# Side-chain swaps in a minibinder against a DUF1249 domain-containing protein

The starting design was a 93-residue minibinder that laid its second and third helices against a DUF1249 domain-containing protein. All structures and effects described here came from computation, and none from experiment.

Target sequence: MGRFEWLMGLYGENFGRLTRMFQPQVLVEGRYLSRVPGGLDLQVDVLAQHAYTVELRLSYLMIDARTGQPDPSAYVRLYRDARQAEATHCYVGRHWQDVLGLRPSVQALVGHRLRMNGFLNKWLDYLEGQGHGPHSLTDGDPSPAEKKNVACA

Starting binder sequence: MTAEEAFERLFEVLEKAAQKPDYPISYNIEESYAILKLAYEELLEEEDEEEVKELKKAFALSLMMYARQAKAEGFEELYQLYVEAYEKLKKQL

Folding the sequences together gives this model.
């Protein structure tokens, strides 16, 4: 199985797991918290709802002392009609360009993408195994009628 | 126009755009170019008819994904190239 097939498999699997756990495509924009007994709280940010895509951020609430950012974290783009979920940034919430430098090789770009989406895949599996799902998600923003007033995070 | 001609036009535009240092579009284009180039190479190398069909489905999904991204970012010309490539590929399925 080639690297492209592997990457697309990760995207499909990540989409399926995210939609089973949180159904982010039906959440209003805002911040949500998912809490499970004996586990770390997970913050789920719905950053944007577009016509065909949803932009998310998943993070634990722990702050990396070196960067001042939540660690781990992942920015994810869901494509509702393609049924794919793509991790675009992981760990520090920076673009891969800042990690890889300018004009990385095709192999470096694909490798980085595989690592990010492989991490998300394992992290979501772990989160689901801990009990994160539709019943663990609580209100970060319980006012859907004021949908445009809520800034994520 | 054939599906191959549509892909070649898309790749030509992606390759040229990927050489520019425009952070928002250049960053996404370099990655999408790399992924789509890899997909096309895997498709050309595969001889098992059932696997070719699965690769074409995956390739079509990635074209749809990047079309949606281009549209969301307001890159209408690139959006249309992705859609055209998608439509031609989908007719082979």
């Amino acid at each position: 199985m080639g690297r492209f097939e592997w990457l697309m498999g990760l995207y499909g699997e990540n989409f399926g797991r995210l939609t089973r756990m949180f159904q982010p495509q039906v959440l209003v924009e805002g911040r949500y918290l998912s809490r499970v007994p004996g586990g770390l709280d997970l913050q789920v940010d719905v950053l944007a709802q577009h016509a065909y895509t949803v932009e998310l951020r998943l993070s634990y609430l722990m702050i990396d002392a070196r960067t001042g950012q939540p660690d781990p974290s992942a920015y994810v783009r869901l494509y509702r009609d393609a049924r794919q979920a793509e991790a675009t940034h992981c760990y520090v919430g920076r673009h891969w360009q800042d990690v890889l430098g300018l004009r990385p090789s095709v192999q470096a770009l694909v490798g980085h993408r595989l690592r990010m989406n492989g991490f998300l895949n394992k992290w979501l599996d772990y989160l689901e195994g801990q009990g994160h799902g539709p019943h663990s998600l609580t209100d970060g923003d319980p006012s859907p009628a004021e949908k445009k007033n809520v800034a994520c995070a | 126009m054939t599906a191959e001609e549509a892909f070649e036009r898309l790749f030509e535009v992606l390759e040229k755009a990927a050489q520019k240092p425009d952070y928002p579009i250049s960053y996404n284009i370099e990655e999408s170019y790399a992924i789509l180039k890899l997909a096309y190479e895997e498709l050309l190398e595969e001889e098992d008819e059932e696997e070719v069909k699965e690769l074409k489905k995956a390739f079509a999904l990635s074209l749809m994904m990047y079309a949606r991204q281009a549209k969301a970012e307001g890159f209408e010309e690139l959006y249309q190239l992705y859609v055209e490539a998608y439509e031609k590929l989908k007719k082979q399925l």

On binder helix 2, Ile35, Leu38 and Ala39 gathered around Phe4, in the target's N-terminal helix. Binder Glu42 hydrogen-bonded to the backbone there, while binder Glu31 formed a salt bridge with target Arg113. Helix 3 ran from target Phe4 and Met8 across the strand bearing Tyr79, and its Arg68 paired with target Asp81. Helix 1 contributed backbone hydrogen bonds to target Arg103.

Every swap was made in the binder, and each variant was compared with the baseline, the best design up to that point.

## Alanine 34 to phenylalanine, glutamate 42 to arginine, glutamine 69 to aspartate

This variant was inferior by the score. Phe34 kept alanine's partners, target Val106 and Leu109. Arg42 and Asp69 formed salt bridges with target Glu5 and Arg77, respectively, but Asp69 also lay near the like-charged target Glu86. Position 42 lost its hydrogen bonds to the backbone of target Arg3 and Phe4, which may have outweighed the new charge pairs.

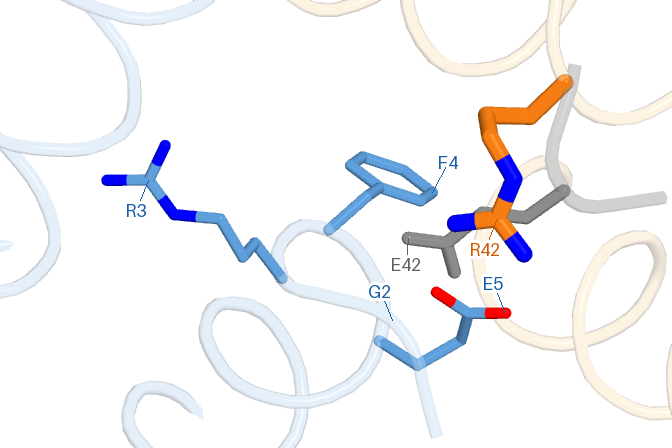
Glutamate 42 to arginine beside target Gly2, Arg3, Phe4 and Glu5, with the old side chain gray, the new one orange and target residues blue. The close-ups each come from a single predicted structure, whose polar contacts are dashed; the text follows the consensus of the predictions, so the two can differ.

## Glutamate 42 to aspartate, leucine 55 to glutamate, serine 62 to tyrosine

Together these swaps were predicted to weaken binding greatly. Asp42, one carbon shorter than glutamate, held no stable contact with the target. Glu55 put a negative charge beside target Glu5, where leucine had simply packed. Tyr62 added target Tyr11 to serine's contacts with Phe4 and Met8. Lost hydrogen bonds and charge repulsion were both plausible costs.

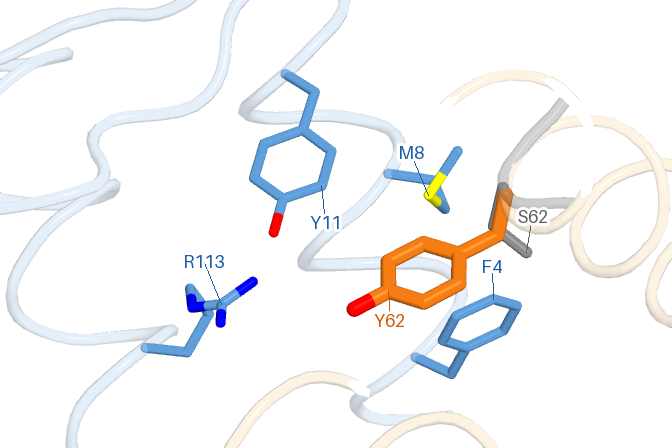
Serine 62 to tyrosine, with target Phe4, Met8, Tyr11 and Arg113.

## Methionine 64 to phenylalanine, glutamine 69 to glutamate

By the score, this helix 3 pair was inferior. Phe64 met the same target residues as methionine, Asp81 and Ala82. Glu69 turned a glancing contact with target Arg77 into a salt bridge. The contacts did not explain the decline, but a second acid at position 69 had now appeared in a poorer variant.

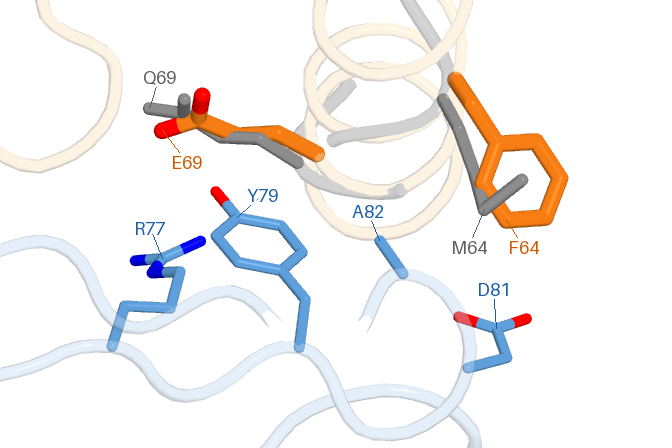
Glutamine 69 to glutamate and methionine 64 to phenylalanine, with target Arg77, Tyr79, Asp81 and Ala82.

## Phenylalanine 59 to methionine

Predicted binding was essentially unchanged, so the swap was not kept. The flexible methionine on helix 3 packed against target Phe4, which the original ring had only grazed. Either large hydrophobic side chain seemed acceptable here.

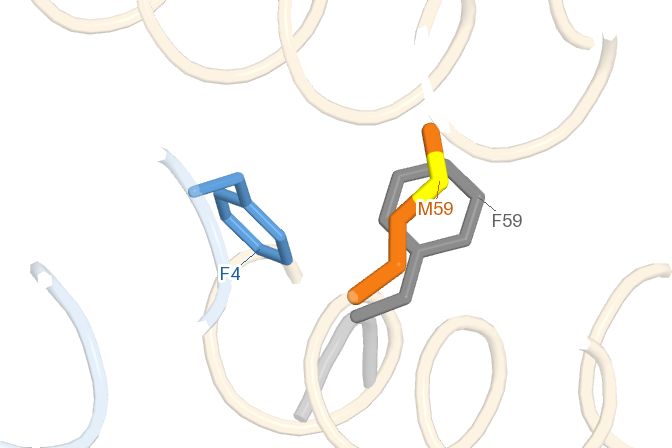
Phenylalanine 59 to methionine beside target Phe4.

## Glutamate 31 to tryptophan, glutamate 42 to tyrosine

The variant proved far inferior by the score. Trp31 spread over target Trp96, Leu109 and Arg113 but could not form glutamate's salt bridge. Tyr42 still rested on target Gly2 and Phe4, without the backbone hydrogen bonds. Aromatic surface apparently did not repay the polar interactions lost across the two sites.

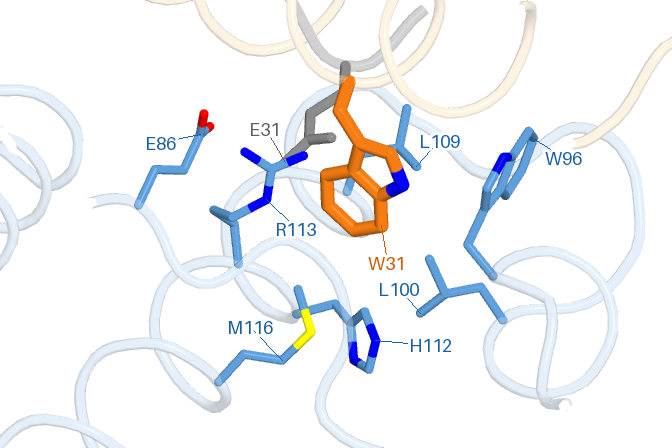
Glutamate 31 to tryptophan, with target residues including Trp96, Leu109 and Arg113.

## Leucine 61 to phenylalanine

This single swap was predicted to weaken binding. Like leucine, the ring packed on Ala82 in a target loop and gained no new partner, while neighbouring binder Ser62 lost its contact with target Met8. The extra bulk may have kept helix 3 from settling closely.

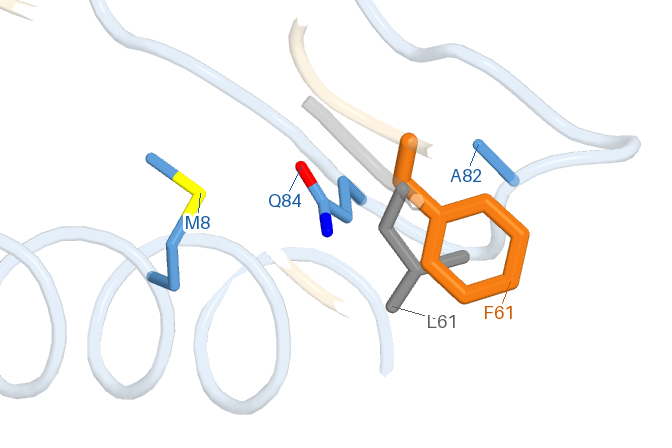
Leucine 61 to phenylalanine, with target Met8, Ala82 and Gln84.

## Arginine 68 to valine

The valine variant was inferior by the score. It preserved packing on target Tyr52 and Tyr79 but gave up the salt bridge to Asp81. That loss may have mattered in this baseline, although valine's branched shape, which suits helices poorly, was another possible cause.

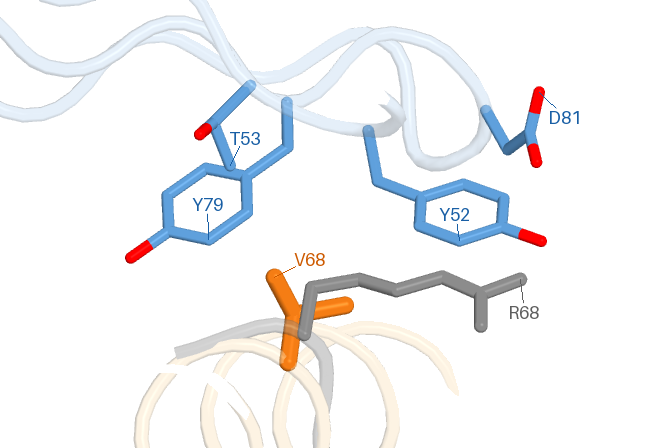
Arginine 68 to valine, with target Tyr52, Thr53, Tyr79 and Asp81.

## Alanine 39 to valine, phenylalanine 59 to serine

A large loss of binding was predicted, and the binder could not be placed reliably on the target. Both original residues had lain near target Phe4. Valine might have crowded that ring, or serine might have removed hydrophobic support between the binder's helices, but there were no dependable contacts to test either idea.

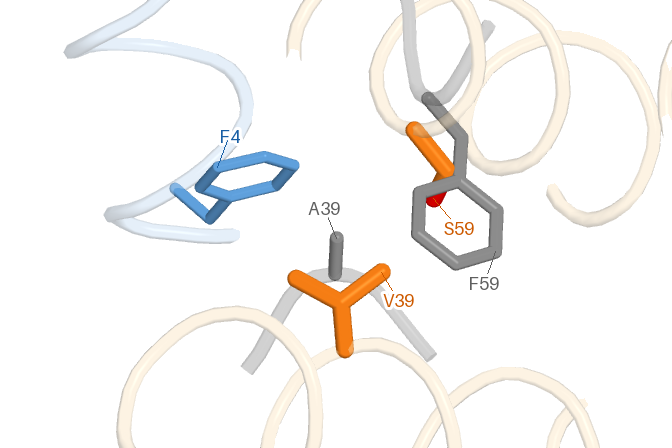
Alanine 39 to valine and phenylalanine 59 to serine, near target Phe4.

## Alanine 39 to glycine, leucine 55 to isoleucine

These swaps were predicted to strengthen binding, and both entered the baseline. Gly39 only brushed target Phe4, where alanine had packed, and Ile55 kept leucine's contact with target Glu5. Binder Phe59 now packed properly on Phe4. Removing a methyl group may have let the rings meet, though neither swap was tested alone.

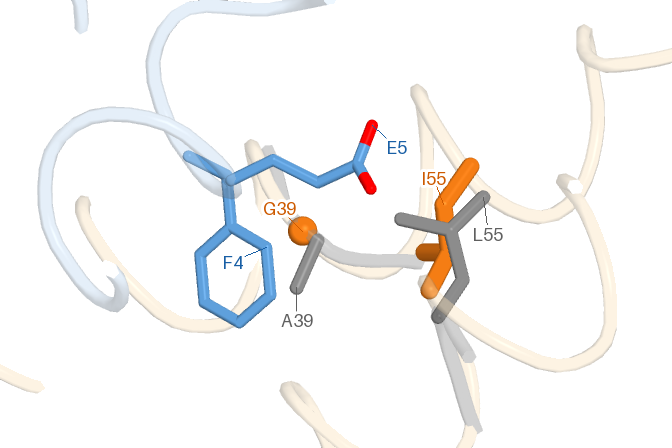
Leucine 55 to isoleucine and alanine 39 to glycine, with target Phe4 and Glu5.

## Glutamate 31 to glutamine

The score showed no appreciable difference, and Glu31 stayed. Glutamine still lay against target Arg113 and replaced the salt bridge with a hydrogen bond. A neutral polar partner of the same length therefore seemed sufficient for this arginine.

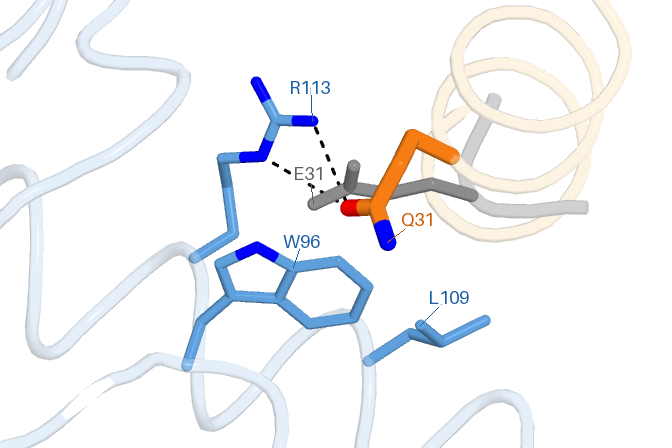
Glutamate 31 to glutamine, with target Trp96, Leu109 and Arg113.

## Glutamate 31 to arginine, phenylalanine 59 to serine, methionine 65 to phenylalanine

This combination was far inferior by the score and gave no trustworthy arrangement of the complex. Arg31 would have faced the positive target Arg113. Phe65 replaced a flexible chain fitted among target Met8, Tyr11, Tyr79 and Gln84. Ser59 removed the ring that had packed on target Phe4. Its presence in both variants that could not be placed made it a suspect, without isolating it.

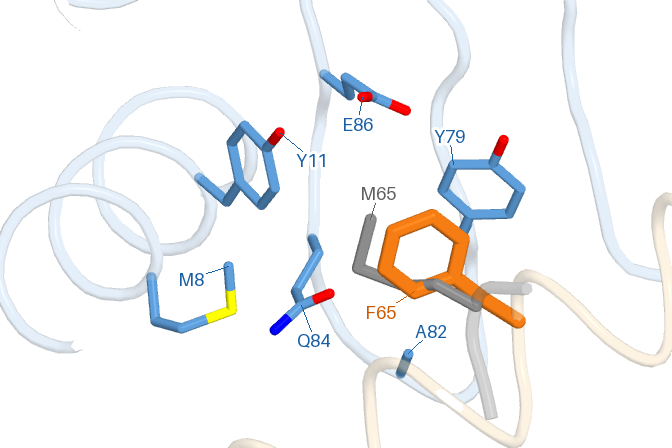
Methionine 65 to phenylalanine, with target residues including Met8, Tyr11, Tyr79 and Gln84.

## Alanine 72 to leucine

Leu72 was superior by the score and was carried forward. Alanine, farther along helix 3, had made no lasting target contact, whereas leucine reached His50 in a target loop. Elsewhere, binder Glu31 gained target Leu109 and binder Met65 lost target Met8. The longer hydrophobic chain probably helped by extending the interface at its edge.

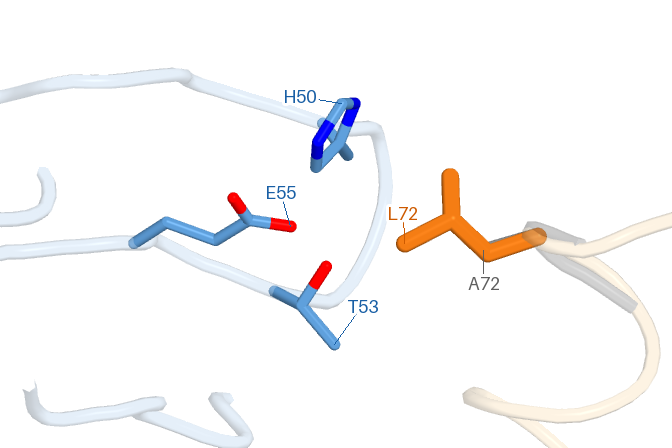
Alanine 72 to leucine, with target His50, Thr53 and Glu55.

## Alanine 34 to methionine, leucine 61 to alanine, glutamate 73 to phenylalanine

Stronger binding was predicted, and all three swaps joined the baseline. Met34 kept target Val106 and Leu109 and also reached Pro104, a nonpolar patch suited to its flexible chain. Ala61 packed on target Gln84 in place of Ala82. Phe73 just skimmed target Arg77, where glutamate had made no steady contact. Binder Tyr27 also gained target His95 and Gln97.

The credit could not be divided, although a smaller residue at 61 fitted the earlier suggestion that bulk there was unhelpful.

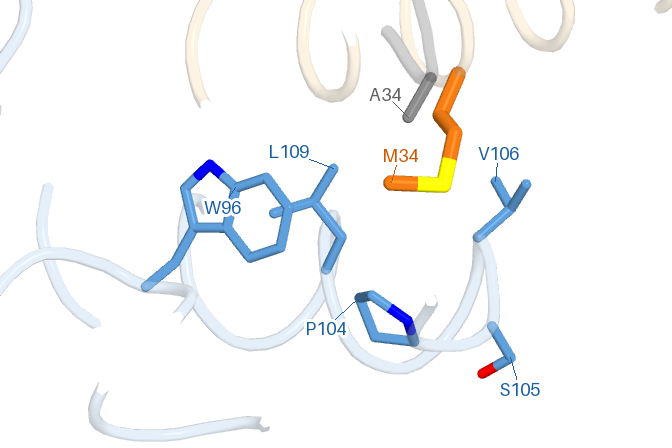
Alanine 34 to methionine, with target Trp96, Pro104, Ser105, Val106 and Leu109.

## Serine 62 to glycine, methionine 64 to asparagine, arginine 68 to alanine

The variant was about level by the score and was not adopted. Gly62 left target Phe4 and scarcely met Met8, Asn64 retained only target Ala82, and Ala68 retained only target Tyr79. Binder Ile35 and Leu36 gained target Leu7 and Phe4, respectively, perhaps in compensation. The salt bridge to target Asp81 was evidently dispensable in this setting, so the earlier valine result did not establish a need for arginine.

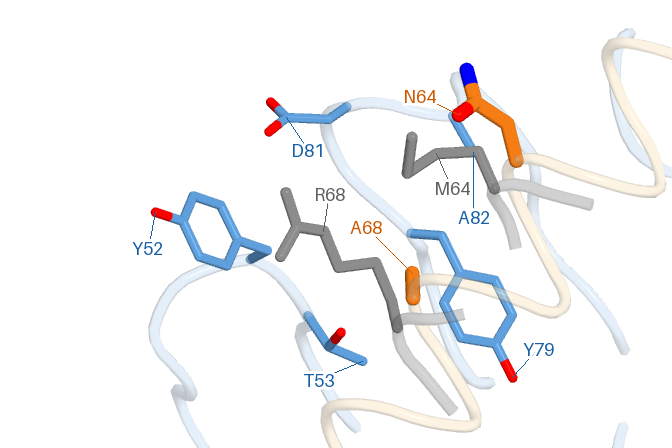
Arginine 68 to alanine and methionine 64 to asparagine, with target Tyr52, Thr53, Tyr79, Asp81 and Ala82.

## Glutamine 19 to methionine, isoleucine 55 to leucine

Little change in binding was predicted, and the baseline stood. On helix 1, Met19 had the same marginal contact with target Arg103 as glutamine. Leu55 packed on target Glu5, which isoleucine by now only grazed. Tolerance of this reversal hinted that Gly39 had mattered more than Ile55 in their joint gain.

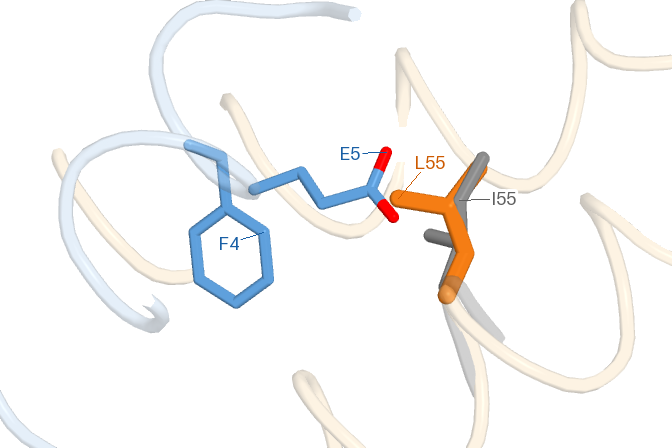
Isoleucine 55 to leucine, with target Phe4 and Glu5.

## Glutamate 31 to leucine, isoleucine 55 to histidine

This pair was predicted to weaken binding. His55 gained packing on target Phe4 and Glu5 and a backbone hydrogen bond to Glu5. Leu31 packed on target Leu109 and Arg113 but lost glutamate's salt bridge to Arg113 and hydrogen bond to Trp96. Binder Tyr27 and Glu30 also lost contacts around target Trp96. Losing the polar group at 31 was the likelier, though unproven, cause.

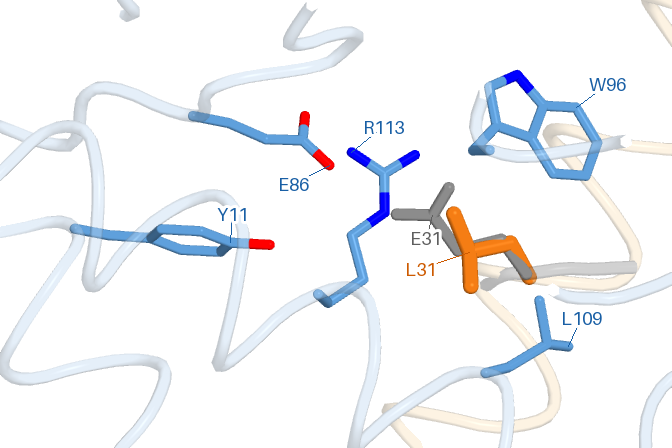
Glutamate 31 to leucine, with target Tyr11, Glu86, Trp96, Leu109 and Arg113.

## Glutamate 30 to leucine, glutamine 69 to arginine

By the score the variant was comparable, and it was not retained. Leu30 packed on target Trp96 as glutamate had. Arg69 exchanged a hydrogen bond to target Tyr79 for a salt bridge with Glu86, while approaching the positive target Arg77 and Arg113. Attraction and repulsion may have cancelled on this surface of mixed charge.

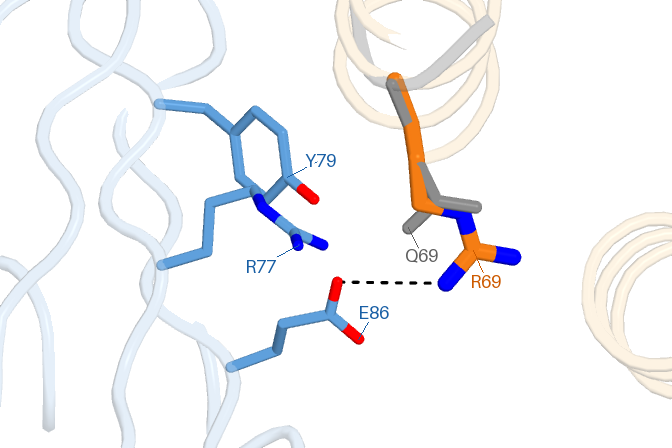
Glutamine 69 to arginine, with target Arg77, Tyr79 and Glu86.

## The best design and what the target favored

The best design carried Met34, Gly39, Ile55, Ala61, Leu72 and Phe73. It was far superior to the start by the score, and its interface was predicted with confidence.

Final binder sequence: MTAEEAFERLFEVLEKAAQKPDYPISYNIEESYMILKLGYEELLEEEDEEEVKEIKKAFAASLMMYARQAKLFGFEELYQLYVEAYEKLKKQL

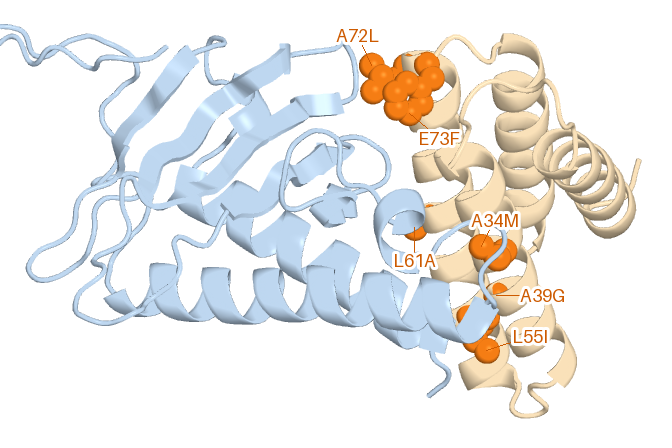
The whole final complex, with the target pale blue, the binder pale orange and side chains that differ from the start as orange spheres.

The predictions favored a hydrophobic surround for target Phe4, built from binder Ile35, Leu38 and a large nonpolar residue at 59, with little bulk at 39. They also favored reach at the edges: leucine at binder position 72 against target His50 and, less certainly, methionine at 34 against target Pro104, Val106 and Leu109. Binder Met65 spanned target Tyr11, Tyr79 and Gln84, while binder Tyr27 and Glu30 covered target Trp96.

Among the binder's polar positions, the predictions favored glutamate at 42, long enough to hydrogen-bond to the backbone of the target's N-terminal helix, and glutamate or glutamine at 31, facing target Arg113. Neutral glutamine sufficed at 69, and Arg68 could be spared in at least one combination.

The clearest swaps to avoid were phenylalanine at binder position 61 and valine at 68, each unfavorable alone. Serine at 59, acids at 55 or 69, nonpolar or positive residues at 31 and every replacement of Glu42 appeared only in poorer variants, though always alongside other swaps. Overall, the predictions favored well-fitted packing and preserved hydrogen bonds over added salt bridges.